# Design review: a nanobody against HigB

The target is HigB, the mRNA-degrading endonuclease of the Pseudomonas HigAB toxin-antitoxin module.

Target sequence: MHLLGRDKLGPLKGRDKGLDKWIVSWVSEVIHASWNDSADLLAQFPKAQQIASGIFRFCVVTGNYMIEVRVAFPQRVALITTLITIEESNGH

Starting nanobody (VHH), numbered sequentially rather than by an antibody scheme: EVQLQASGGGLVQAGGSLRLSCAASRSLSDFVVFGWYRQAPGKQRELVASIAIDGGTYYPDSVKGRFAISRDNAENTVYLQMNSLKPEDTAVYYCNTLGFRMQDFWGQGTQVTVSS

A model of the two together, with the target as the first chain:
């Protein structure tokens, strides 16, 4: 997939070595993915949530954040739109 | 809204080359990605090249090393250079773009015919 909007991940970088490794791995998995539809995405990321047509949220390894991504499957685009803090969405 | 005008199709012998053009009515920087797709009779439309706003390119294995996508931001135009053409490359070729809200826009097709 063309993974775009990676600048939205800036607030997560450099905070924790485990988080940095997770981000590198997640970015690599998305770039090398060839999703034809939402089923392919959810098969690779079973904990991801589809919140609307073409809109998905990925759980970050620490559980404090979700990455919201807009996906256009025919164009092979994954656009990072928002970084969600769990305290903002549900408090913990 | 954007209008996409695809051109440059035609008849070419196998092993030949063709260059397709996709002229956009707006700045290319307003869009996330531009792509070339093709559809042969009785087949599904397939992506053959794309270029994202960050300059990243993608090609499926069927055309990798033979096709090259490029853009000219000053002319609001995206190109597909097709080399070493094969009869199986015969199709109608379409350009497409994707806006930042994931709205897609399609150009009219241009016929490419590769004779043996």
């Amino acid at each position: 997939m063309h993974l775009l909007g990676r600048d939205k991940l800036g607030p997560l970088k450099g905070r924790d070595k485990g988080l940095d490794k997770w981000i590198v791995s997640w970015v690599s998995e998305v770039i090398h993915a060839s999703w034809n539809d939402s089923a392919d995405l959810l098969a690779q990321f079973p904990k991801a949530q589809q919140i609307a047509s073409g809109i998905f949220r990925f759980c970050v390894v620490t559980g404090n954040y979700m990455i919201e991504v807009r996906v256009a499957f025919p164009q092979r685009v994954a656009l990072i739109t928002t970084l969600i803090t769990i305290e903002e969405s549900n408090g913990h | 809204e954007v209008q996409l005008q695809a051109s440059g199709g035609g008849l070419v012998q196998a092993g030949g080359s063709l260059r397709l053009s996709c002229a956009a009515s707006r700045s290319l920087s307003d869009f996330v990605v531009f792509g070339w797709y093709r559809q042969a009779p009785g087949k599904q439309r397939e992506l053959v090249a794309s270029i994202a706003i960050d300059g990243g390119t993608y090609y499926p294995d069927s055309v990798k090393g033979r096709f090259a996508i490029s853009r000219d931001n000053a002319e609001n135009t995206v190109y597909l250079q097709m080399n070493s053409l094969k009869p199986e490359d015969t199709a109608v070729y379409y350009c497409n773009t994707l806006g930042f809200r994931m709205q897609d826009f399609w150009g009219q097709g241009t016929q490419v015919t590769v004779s043996s």

All structures and binding outcomes here are computed predictions, not experimental measurements.

## 1. V33N

Checked in silico, V33N looks like a downgrade in binding. In CDR1, the binder's Val33 rests against target Gln75 and Val77, whereas the asparagine candidate cannot be placed confidently on HigB. A polar amide is probably a poor partner for the hydrophobic Val77. The starting design stays.

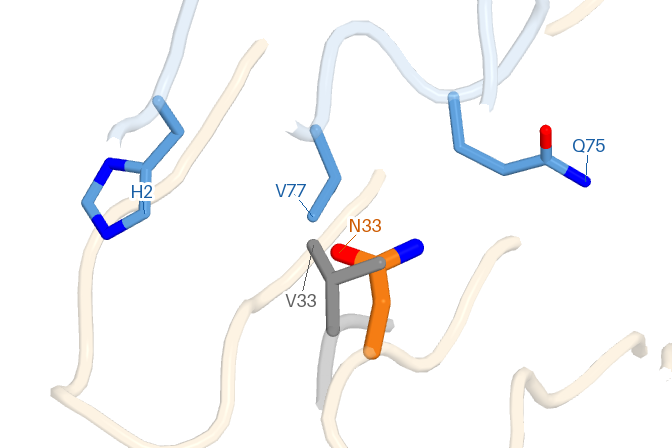
V33N near target His2, Gln75 and Val77, with the old side chain gray, the new one orange and target residues blue. The close-ups each come from a single predicted structure, whose polar contacts are dashed; only those that persist from model to model count as bonds in the text.

## 2. M102L

The predicted effect of M102L on binding is unfavorable. The binder's Met102, in CDR3, spreads across target Arg70, Val71, Ala72, Val77 and Leu79; with leucine, no reliable pose emerges. Both are hydrophobic, so methionine's longer, unbranched and flexible chain may be what fits this stretch of sheet. Met102 is retained.

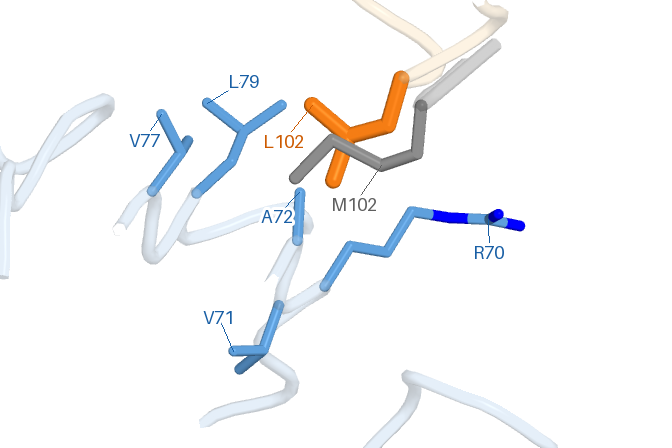
M102L beside target Arg70, Val71, Ala72, Val77 and Leu79.

## 3. Y58L

Against the best design so far, Y58L has the advantage in predicted binding. In the binder's CDR2, Tyr58 meets only target Arg76, while leucine keeps that contact and adds target Met1 and His2. Binder framework residue Leu47 loses its contact with Arg76. A compact aliphatic side chain seems to settle against the target's N-terminus better than a flat ring. Y58L is carried forward.

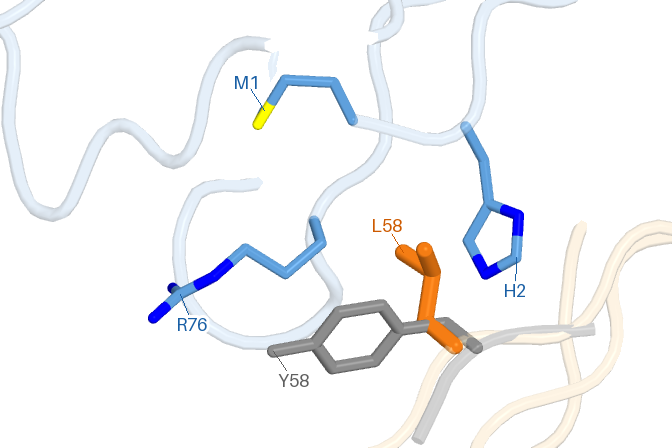
Y58L with target Met1, His2 and Arg76.

## 4. Q103R

In the model, Q103R looks like a binding upgrade. Neither glutamine nor arginine at this CDR3 position holds a steady contact with HigB. Elsewhere, binder Tyr37 gains packing against target Pro74 and binder Asp104 gains a hydrogen bond to target Gln75, while binder Val32 leaves target Leu4. The benefit may be indirect, through an adjustment of the loop. Q103R is kept alongside Y58L.

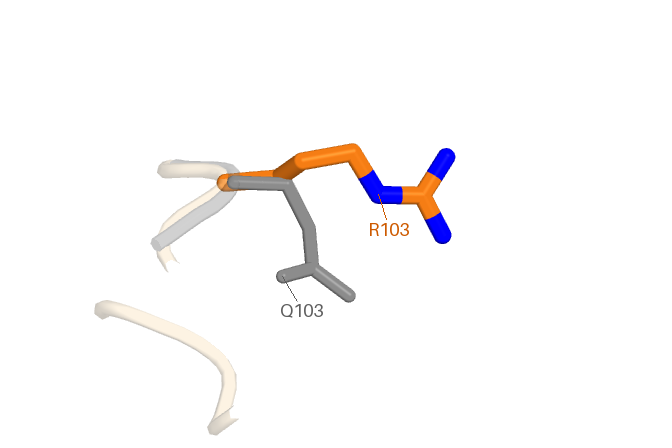
Q103R, with no target residue close enough to be drawn.

## 5. I51Q

For I51Q, the computed effect on binding is strongly unfavorable. The binder's Ile51, in CDR2, only grazes target His2, and glutamine makes no lasting target contact. Binder Val32 also loses target Val77, and binder Tyr37 stops packing against target Pro74. These distant losses suggest that a hydrophobic residue here supports the nanobody's own structure. Ile51 stays.

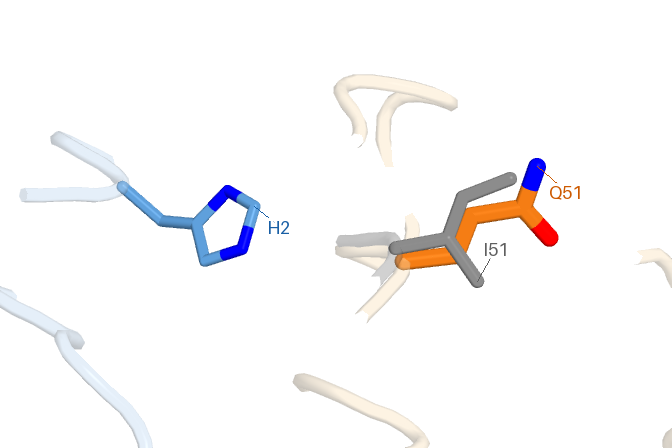
I51Q near target His2.

## 6. L98K

Comparing L98K with the best design so far puts the candidate far behind in predicted binding. The binder's Leu98, in CDR3, nestles against target Ala72, Gln75 and Val77, and the lysine candidate has no dependable placement. Burying a charge against this largely nonpolar patch is probably costly. Leu98 is retained.

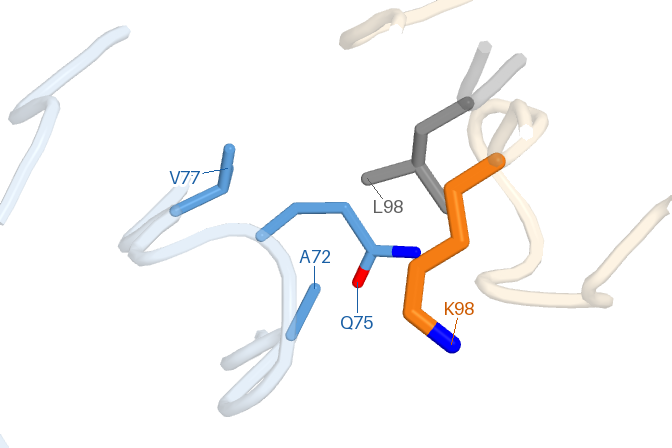
L98K beside target Ala72, Gln75 and Val77.

## 7. L58R

Evaluated computationally, L58R looks like a large downgrade in binding. In this comparison the binder's Leu58 lies against target Met1 and His2; with arginine, the arrangement of the complex is uncertain. The substitution likely sacrifices nonpolar packing while bringing a positive charge near target Arg76. Leu58 stays.

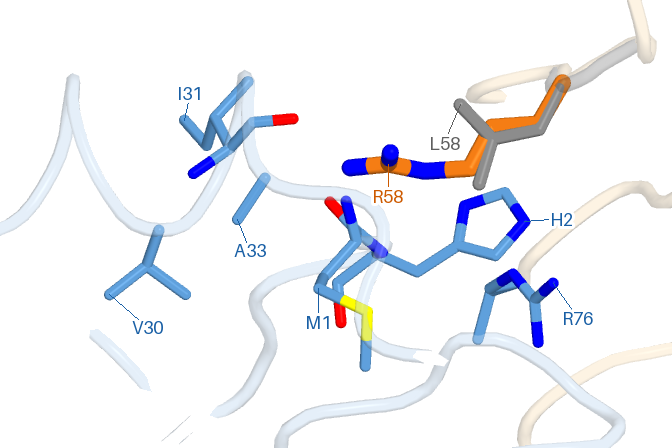
L58R laid onto the earlier design's pose, with target residues including Met1, His2 and Arg76.

## 8. D54E

D54E has an unfavorable effect on predicted binding. Aspartate and glutamate at this CDR2 position both touch target Leu4, but the candidate loses the contact between binder Ala52 and Leu4. Because the charge is unchanged, the extra methylene is the likely cause, perhaps by altering how the loop sits. Asp54 is retained.

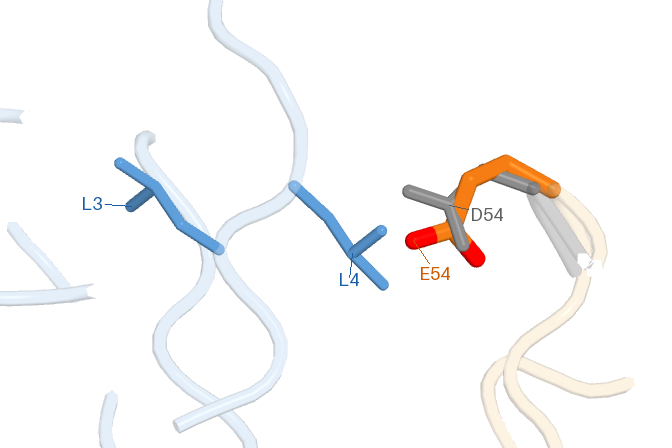
D54E with target Leu3 and Leu4.

## 9. T57R

T57R ties with the best design so far in modelled binding. Threonine and arginine at this CDR2 position each only brush target His2. The side chain probably points mostly toward solvent, where added length and charge matter little. The substitution is not carried forward.

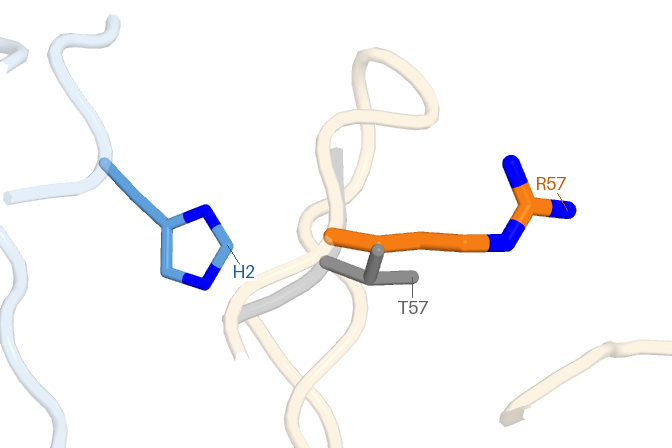
T57R near target His2.

## 10. I51V

Checked in silico, I51V appears to leave binding about the same. Valine, like the binder's original isoleucine, makes only marginal contact with target His2. Taken with the glutamine result, this suggests that position 51 needs hydrophobic character but can spare one carbon. Ile51 stays.

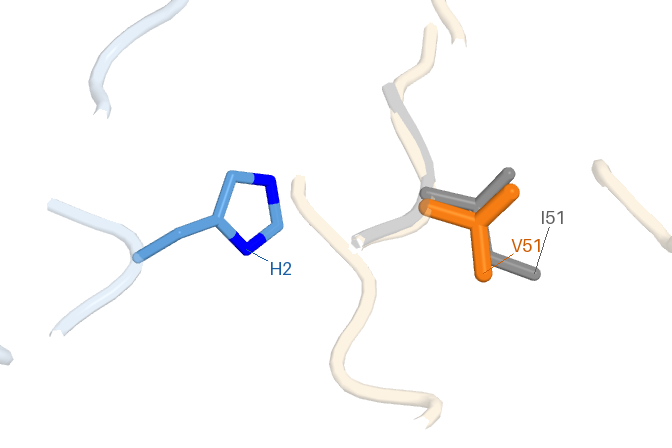
I51V near target His2.

## 11. V32W

The predicted effect of V32W on binding is favorable. In CDR1, the binder's Val32 touches target Val77, whereas tryptophan reaches target Leu4 and Leu79 instead. Binder Met102 picks up target Leu79 and gives up Val71, and binder Ala52 and Asp54 both lose Leu4. The broad indole plausibly covers the two leucines well enough to outweigh those losses. V32W is carried forward with Y58L and Q103R.

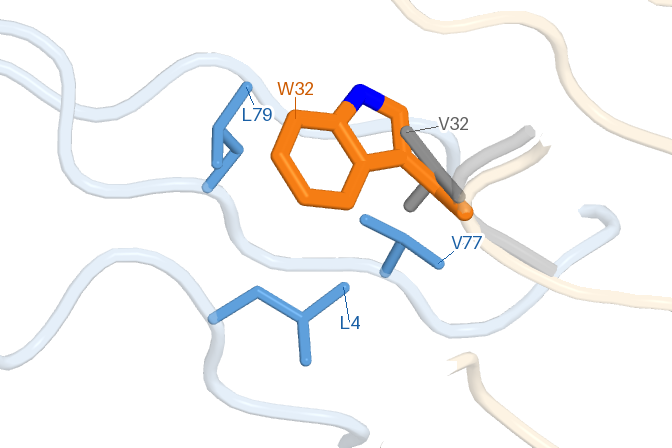
V32W beside target Leu4, Val77 and Leu79.

## 12. L58T

Against the best design so far, L58T is at a large disadvantage in predicted binding. The binder's Leu58 contacts target Met1, His2 and Arg76, while the threonine candidate yields no trustworthy pose. Shorter and more polar, threonine probably cannot fill the space among these residues. Leu58 is retained.

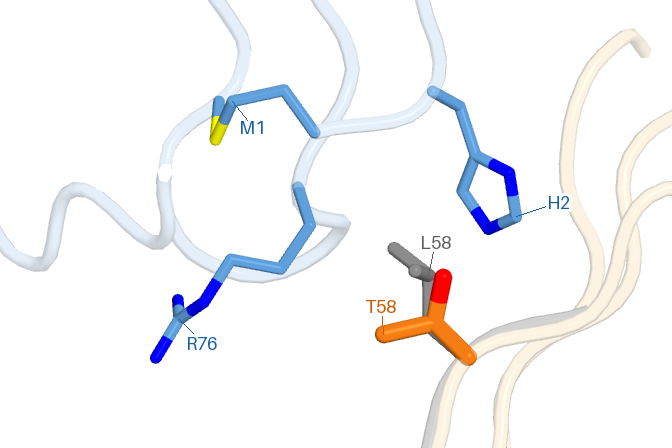
L58T laid onto the earlier design's pose, with target Met1, His2 and Arg76.

## 13. A52T

In the model, A52T looks like a major loss of binding. The binder's Ala52, in CDR2, sits against target His2. Threonine keeps that contact and adds target Leu4, but binder Leu58 loses target Arg76. The branched side chain may crowd a close approach and displace the neighboring packing, so an added contact need not be a gain. Ala52 stays.

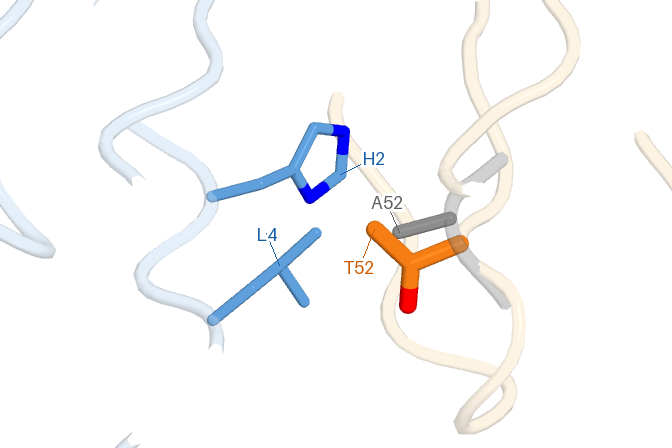
A52T with target His2 and Leu4.

## 14. V33A

For V33A, the computed effect on binding is strongly unfavorable. The binder's Val33 touches target Gln75 and Val77, but alanine reaches only Gln75, and binder Asn96 loses its hydrogen bond to that residue. New contacts from binder Ile53 and Asp54 to target Leu4 do not compensate. Together with V33N, this suggests that the position needs both nonpolar character and enough bulk to reach Val77. Val33 is retained.

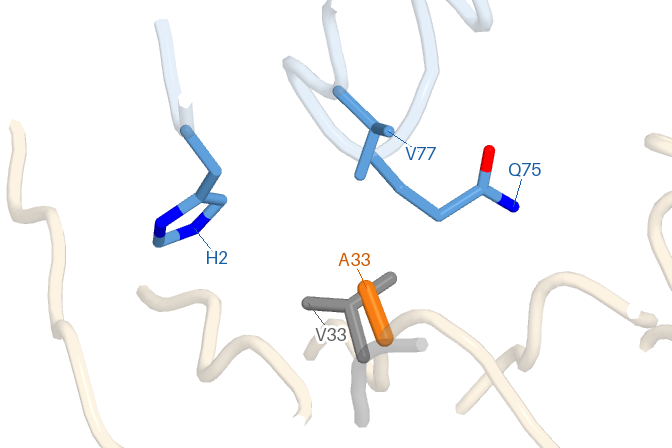
V33A near target His2, Gln75 and Val77.

## 15. N96H

Set against the best design so far, N96H falls far behind in predicted binding. The binder's Asn96, in CDR3, hydrogen-bonds to target Gln75, whereas histidine merely leans on it. Packing is also lost between binder Val33 and target Gln75, binder Tyr37 and target Pro74, and binder Leu98 and target Ala72. The larger ring probably misses the amide's bonding geometry and unsettles its neighbors. Asn96 stays.

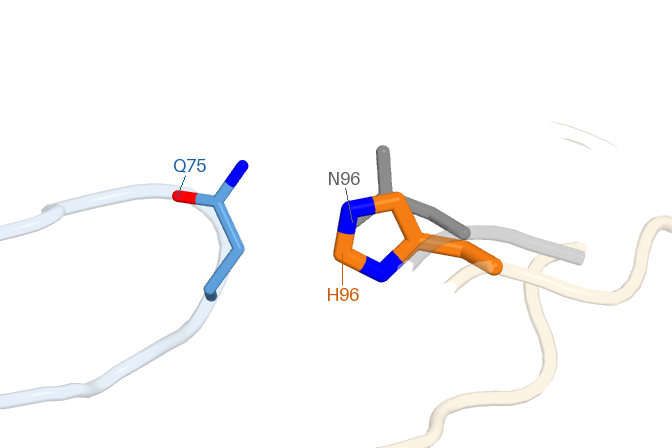
N96H beside target Gln75.

## 16. L58H

Evaluated computationally, L58H looks like a large downgrade in binding. Where the binder's Leu58 meets target Met1, His2 and Arg76, histidine keeps only Arg76, and the nanobody shifts on HigB. Binder Trp32 gains target Arg70, Ala72 and Val77. However, binder Tyr37 loses its hydrogen bond to the target Pro74 backbone, and target His2 loses both its hydrogen bond with binder Ser50 and its packing with binder Ala52. A polar ring seems unable to seat this edge of the interface as leucine does. Leu58 is retained.

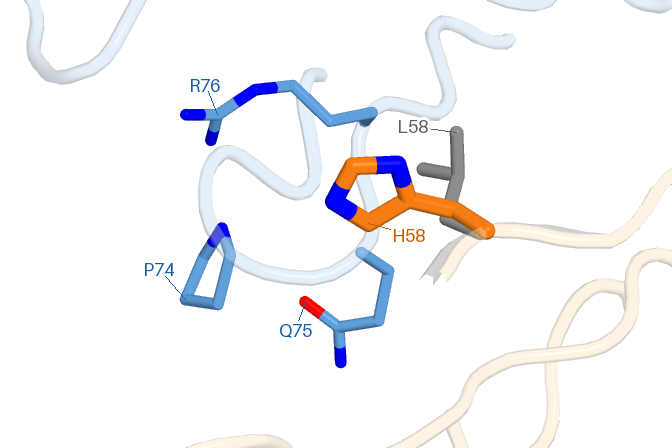
L58H, with the old binder laid onto the new pose and target Pro74, Gln75 and Arg76 drawn.

## The best design and what HigB wants

The best design overall carries V32W, Y58L and Q103R. Its predicted binding is far better than that of the starting nanobody, and its interface is modelled with confidence.

Final sequence: EVQLQASGGGLVQAGGSLRLSCAASRSLSDFWVFGWYRQAPGKQRELVASIAIDGGTLYPDSVKGRFAISRDNAENTVYLQMNSLKPEDTAVYYCNTLGFRMRDFWGQGTQVTVSS

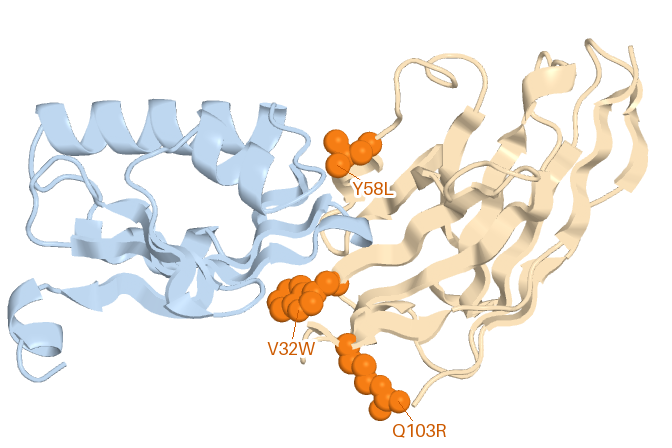
The whole final complex, with the target pale blue, the binder pale orange and side chains that differ from the start as orange spheres.

The predictions favor closely fitted hydrophobic side chains over the target's strands. On the binder, that means a large aromatic at 32 for target Leu4 and Leu79, valine at 33 and leucine at 98 around target Gln75 and Val77, and a flexible methionine at 102 across target Arg70, Ala72 and Leu79. At binder position 58, leucine suits target Met1, His2 and Arg76 better than tyrosine, arginine, threonine or histidine.

The favored interface also keeps hydrogen bonds from binder Asn96 to target Gln75, binder Tyr37 to the target Pro74 backbone, and binder Ser50 to target His2, although Tyr37 and Ser50 are untested by substitution. In supporting roles on the binder, the predictions favor a small alanine at 52, isoleucine or valine at 51, aspartate over glutamate at 54, and arginine over glutamine at 103.

They argue against polar or charged replacements at binder positions 33, 51, 58 and 98, against shrinking 33 or branching 102, and against added bulk at 52 or 96.